Side-chain recognition between a minibinder and a DMP19-family protein

The target was the DNA mimic protein DMP19 C-terminal domain-containing protein from Bacillales, or possibly one domain of it: MKPTMNRKDLLTKDDIWNAVISVVCACDLPTTDSILGEAFIAFHYYSELESGGHETLLSWTESYSKEHGIERYLNELITALEKIGAHDYAMIERKYGHEMWNVYIALENDASQEEEFYKVIEKADGEYYQLDGKLEQLVEAYFIKIHTDLIDVVDD

The starting design was an 89-residue minibinder: VRFFDPELVRLIARIERRIPQHPHNRLAEHMFERLEEIFDELREMVVEIRRARATGEEDSREIARKERRARRYERRLYRFAEAILRLLQ

Here is the predicted structure of the unmutated complex.
């Protein structure tokens, strides 16, 4: 169900940014709304990478990936990143995504995997940080573009 | 072995004071909720480690493995806390 908001509360880029985050954080995957699903995946990817890097993204997606498969999550992530123009970020996830997941899961049962895990994580995180701020701009632009698909905007 | 380093606790307390000063920042709110989840997971790990030591049922290598895992979570908390503080600047 789309929330309703008054146009006067959506005047700035920051207003729209915060409103879409509120919508996205109220939903879970899977969803039949492709725009909502893509916004959800892009936002959480951005939020986790800015906070704890790929390590926390893996832990955040762990239940979903165990239930639906890592291939499904990575395909959905890469699709969402490509749709918003985050091609360099999609490449990072194509390059490292399966390896990171495999070592993440192996680490649950084998402590000797810890060094290999952090080697992969640090490579992927390093490539992410090298793109410095580019993702934020892309996610913001996308949220501006699609917010009226997620929010019923009304006038008083 | 000590967890919940005083510097980490101070960082979290600082965030708690700053969040109400930014009532419309939904990203910060979400990141803090994630930090709280990681904090709760670490607390549970510390309880488990304390129990394992008290019972003596696990050998020192298993306890060390649990402690290494808990340190990974503490490092995640530091990263989250620093990221949130940058966002609130």

The site was mostly helical and combined acidic, aromatic and small polar residues. From binder helix 2, R26 lay against target N18, I21 and S22, while L27 and H30 met target F43 and R34 paired with target E48. Binder helix 3 directed a row of arginines toward target E114, Y118, E55 and D125, and set F80 over target S51, G52 and T56.

All structures and effects on binding described here were computed, not measured. Each mutant was made from the template, meaning the best design up to that point.

1. R26A on the starting binder gave far looser predicted binding. Alanine kept the backbone hydrogen bond to target N18 and still touched target N18 and I21, but lost the hydrogen bond to target S22. Contacts along binder helix 3 also rearranged. The length or charge of arginine may have mattered more than any single bond. The substitution was dropped.

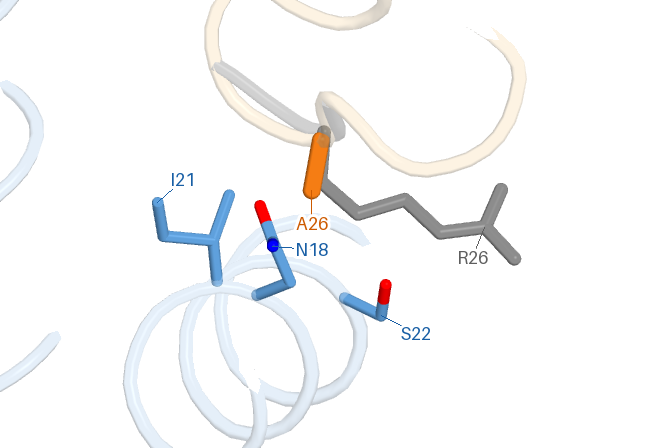
Binder R26A beside target N18, I21 and S22, with the old side chain in gray, the new one in orange and target residues in blue. Each close-up shows one of several predicted models, with close polar atoms joined by dashes; the discussion ignores those that don't recur across predictions.

2. With R26I+R75L, predicted binding weakened sharply. In the template, binder R26 and R75 had donated hydrogen bonds to target S22 and Y118, respectively, which neither hydrocarbon side chain could do. The mutant could not be placed reliably on the target, so its contacts were unknown and neither substitution could be singled out. Both were discarded.

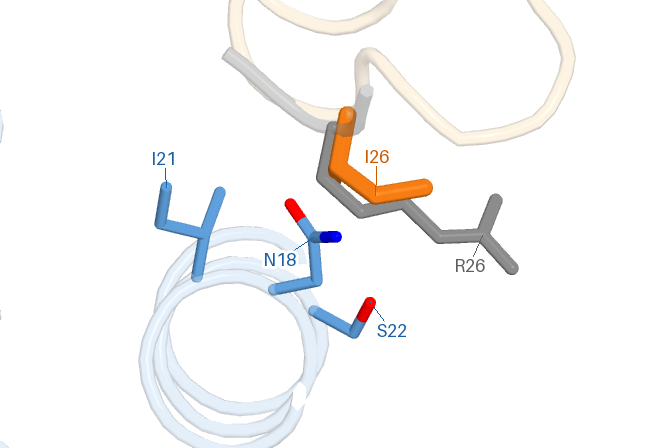
Binder R26I with target N18, I21 and S22.

3. Relative to the template, R79G was predicted to strongly disfavor complex formation. The arginine had rested on target G52, hydrogen-bonded to its backbone and to target Y129, and formed a salt bridge with target D125. Glycine only grazed target S51. Because target G52 has no side chain to shield its backbone, a long hydrogen-bond donor probably suited this spot. The template kept R79.

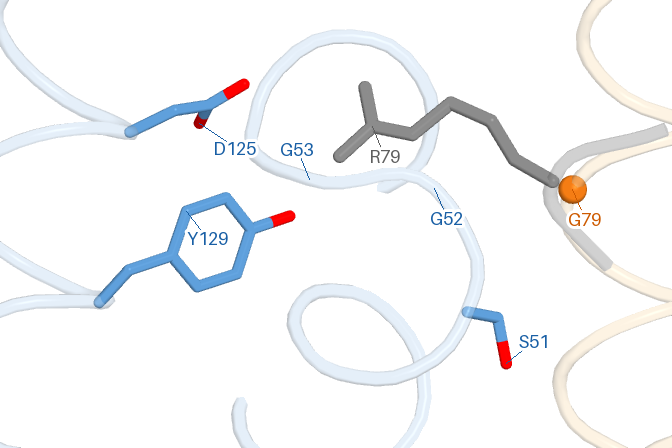
Binder R79G with target S51, G52, G53, D125 and Y129.

4. The R65V+R68G mutant was predicted to bind more strongly than the template. Binder R65 had only brushed target E108, whereas valine lay lightly along target residues L107 to A111. Glycine gave up the salt bridge from binder R68 to target E114, and binder R76 gained a hydrogen bond to target S59. A compact side chain may have fitted better where the target helix turned into a loop, although this mutant could not separate the two substitutions. It became the template.

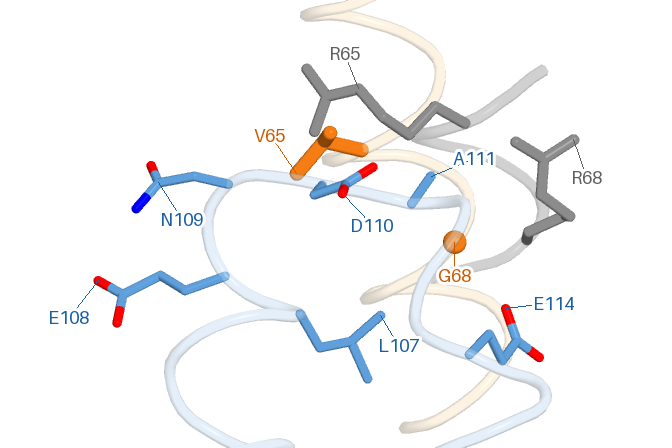
Binder R65V+R68G with target L107 to A111 and E114.

5. F80Y on this template loosened predicted binding. Tyrosine preserved the packing against target S51 and T56 and added a hydrogen bond to target E48. Elsewhere, binder V65 settled against target D110, and binder R79 lost its salt bridge to target D125. Accommodating the hydroxyl may have cost more than its bond returned, but the contacts did not establish a cause. F80 was retained.

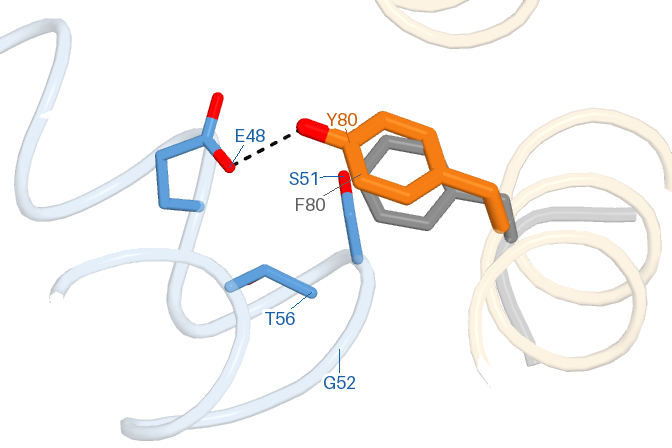
Binder F80Y with target E48, S51, G52 and T56.

6. With R72Q, modelled binding weakened greatly. The arginine had lain against target L107 and Y118 while pairing with target E114, using both its hydrocarbon stem and its charged tip. Glutamine, shorter and neutral, presumably could not fill both roles, though no dependable structure of the complex emerged to show this. The template was unchanged.

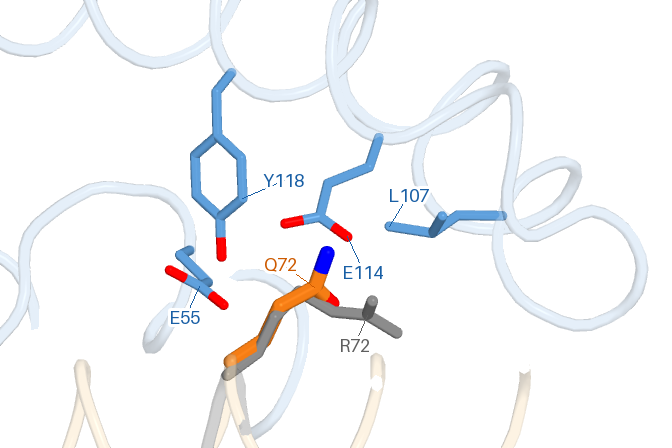
Binder R72Q laid onto the template's pose, with target E55, L107, E114 and Y118.

7. Relative to the template, L27Y+R76A appeared in the prediction to disfavor the complex heavily. Binder L27 had nestled against target F43 and Y46. Binder R76 had run along target E55 and T56, with a salt bridge to the former and a hydrogen bond to target S59. Neither replacement held a steady contact, the binder shifted, and its R72 parted from target E114. Crowding by tyrosine, the gap left by alanine, or both could have been responsible. Neither was kept.

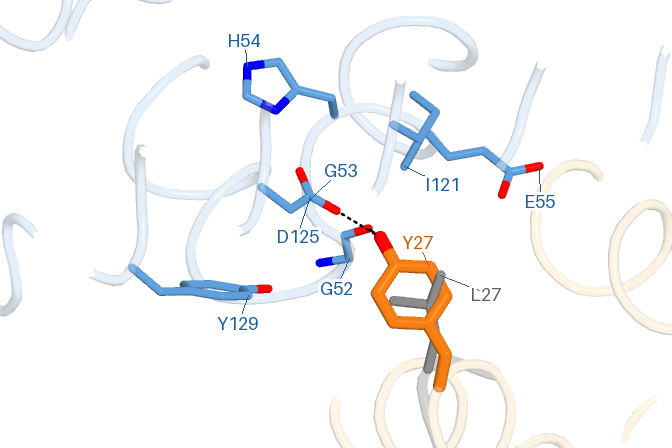
Binder L27Y, with the template laid onto the mutant's pose, and target G52 to E55, I121, D125 and Y129.

8. The R79K mutant was predicted to bind about as strongly as the template. Lysine still rested on target G52 and hydrogen-bonded to its backbone, but no longer engaged target D125 or Y129. Set beside R79G, this suggested that reaching target G52 was the main service of the position and that the other bonds were dispensable. With no gain, the template kept arginine.

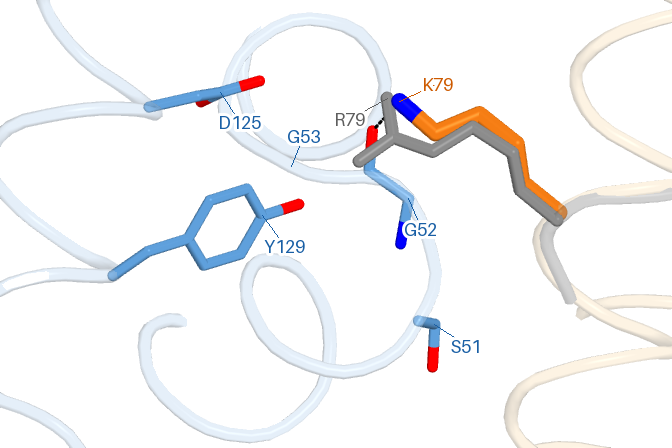
Binder R79K with target S51, G52, G53, D125 and Y129.

9. R26K gave predicted binding much like that of the template. Lysine retained the contacts with target N18 and I21 and lost the hydrogen bond to target S22, just as alanine had. The local contacts therefore did not explain why alanine fared so much worse. Length or positive charge, both shared by lysine and arginine, was the likelier requirement. The substitution was not carried forward.

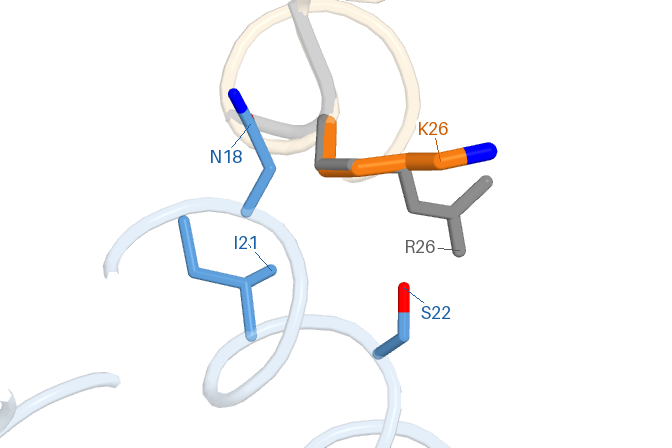
Binder R26K with target N18, I21 and S22.

10. With V65H+R76G, computed binding weakened. Histidine leaned on target A111, replacing the light, broad touch of valine, and binder R75 gained packing against target Y118. Glycine abandoned target E55, T56 and S59. Uncovering that patch was a plausible cause, as was the poor helix-forming tendency of glycine, but a cost from histidine could not be excluded. The template stood.

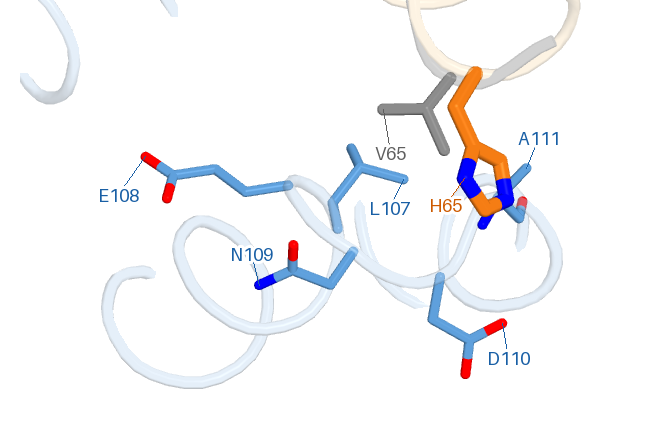
Binder V65H with target L107 to A111.

11. Relative to the template, R75N+R79K was predicted to leave complex formation essentially unaffected. Asparagine lost the salt bridge to target E114 and the hydrogen bond to target Y118, and lysine kept only its packing against target G52. Since R79K alone had been neutral, binder R75 seemed to contribute little, perhaps because binder R72 engaged the same target residues. Neither substitution was adopted.

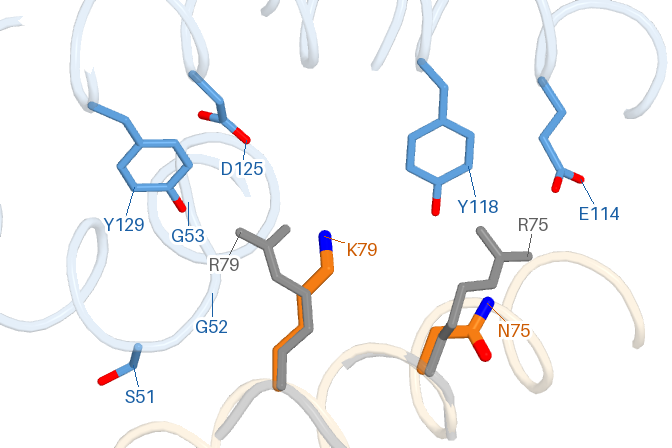
Binder R75N+R79K with target S51, G52, G53, E114, Y118, D125 and Y129.

12. The H30M+V65H mutant was expected to bind far less strongly than the template. Binder H30 had sat against target C25 and F43, and binder V65 had skirted target L107 to A111. No trustworthy arrangement was obtained for the mutant. Flexible methionine may have been a poor replacement for a flat ring beside target F43, but neither substitution had been examined alone. Both were set aside.

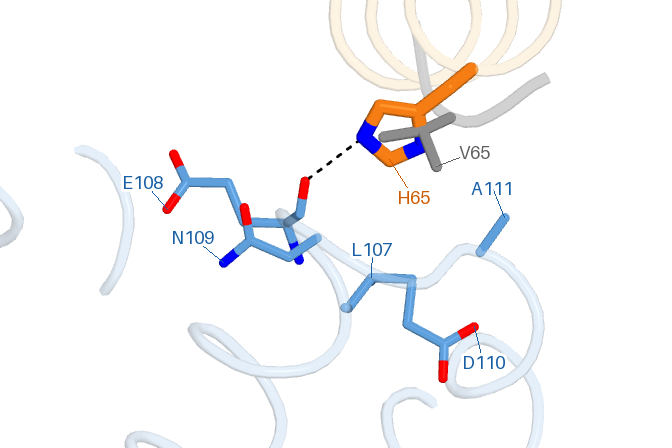
Binder V65H near target L107, E108, N109, D110 and A111.

13. F80N+R86Y left predicted binding close to that of the template. Asparagine stayed against target S51 but no longer reached target T56, and tyrosine lost the faint contact that binder R86 had made with target E50. The salt bridge between binder R76 and target E55 also disappeared. Unless the changes offset one another, neither that bridge nor a ring at binder position 80 was essential. The template was retained.

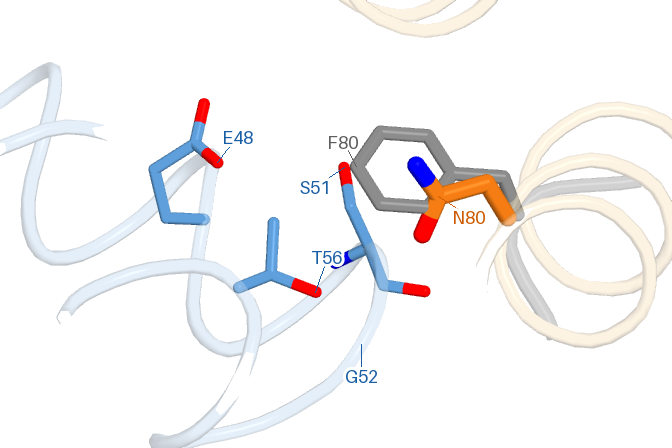
Binder F80N with target E48, S51, G52 and T56.

14. With G68R+R79K, predicted binding held steady. The restored arginine paired again with target E114, lysine kept its hold on target G52 without engaging target D125 or Y129, and binder A83 left target S51. As R79K alone had also been neutral, the recovered salt bridge apparently added little. This pointed indirectly to R65V as the source of the gain in mutant 4. Neither substitution was taken forward.

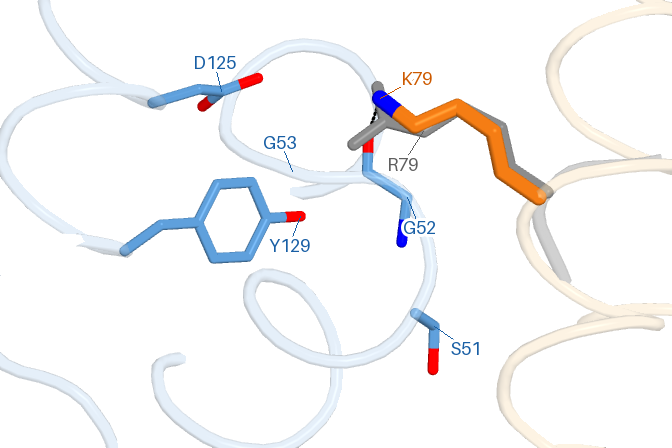
Binder R79K near target S51 to G53, D125 and Y129.

15. Relative to the template, R76M was predicted to favor complex formation. Methionine surrendered the salt bridge to target E55 and the hydrogen bond to target S59, and instead lay across target E55, T56 and S59. Binder V65, R72 and R75 gained packing against target D110, E114 and Y118, respectively. The patch seemed to reward coverage by a long, flexible side chain, which methionine could supply without the cost of stripping water from a charge. This mutant became the template.

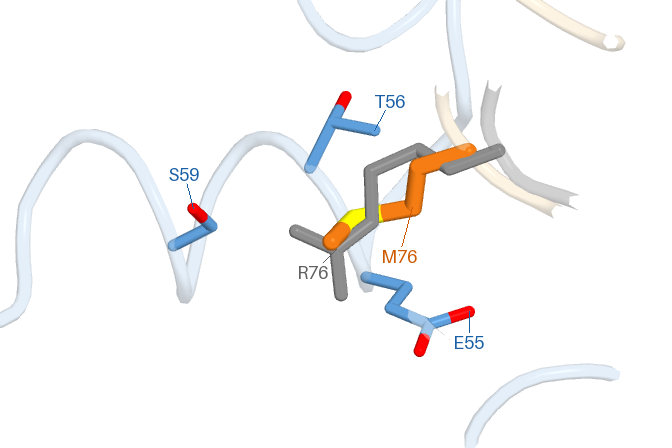
Binder R76M with target E55, T56 and S59.

16. The Y73L mutant was predicted to bind less strongly than the template. Tyrosine had hydrogen-bonded to target S59, whereas leucine lay against target E50 and S51 in a different placement of the binder. The tyrosine may thus have helped to set the orientation, although the rearrangement prevented a simple comparison of contacts. Y73 was kept.

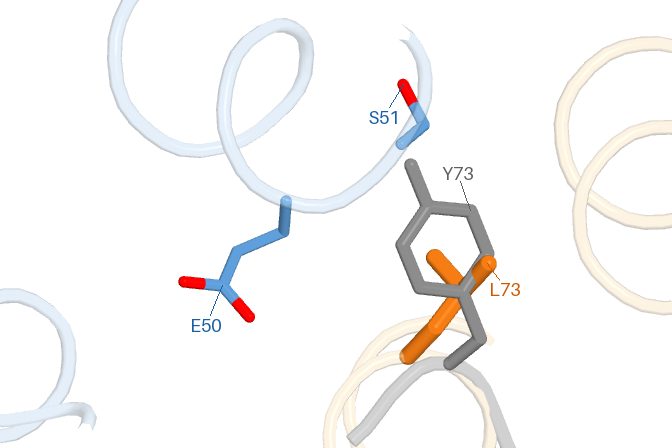
Binder Y73L, with the template laid onto the mutant's pose, and target E50 and S51.

The best design overall was mutant 15, which carried R65V+R68G+R76M and had a confidently modelled interface and better predicted binding than the start: VRFFDPELVRLIARIERRIPQHPHNRLAEHMFERLEEIFDELREMVVEIRRARATGEEDSREIAVKEGRARRYERMLYRFAEAILRLLQ

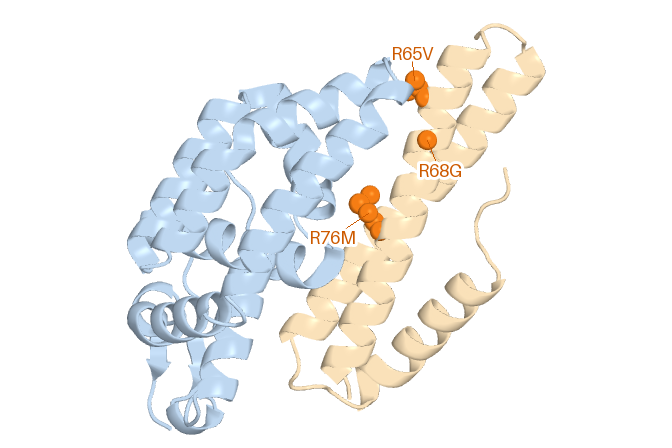
The whole final complex, with the target in pale blue, the binder in pale orange and the side chains changed by R65V+R68G+R76M as orange spheres.

The predictions favored a binder anchored by long, positively charged side chains: arginine or lysine at position 26 against target N18 and I21, arginine at 72 among target L107, E114 and Y118, and arginine or lysine at 79 over target G52. They preferred methionine at binder position 76 across target E55, T56 and S59, tyrosine at 73 bonded to target S59, and probably a compact valine at 65 beside target E108 to A111. Binder L27 and H30 against target F43 seemed worth preserving, although each was changed only in a double mutant. Binder positions 68 and 75 were tolerant, and their salt bridges counted for little.

The changes to avoid, on these predictions, were cutting back binder positions 26 or 79 to very small residues, and placing glutamine at 72, leucine at 73 or tyrosine at 80. Both double mutants with a very small residue at 76 also fared poorly. Acidic as the site was, it appeared to reward a charged side chain chiefly where that side chain also packed against its surface.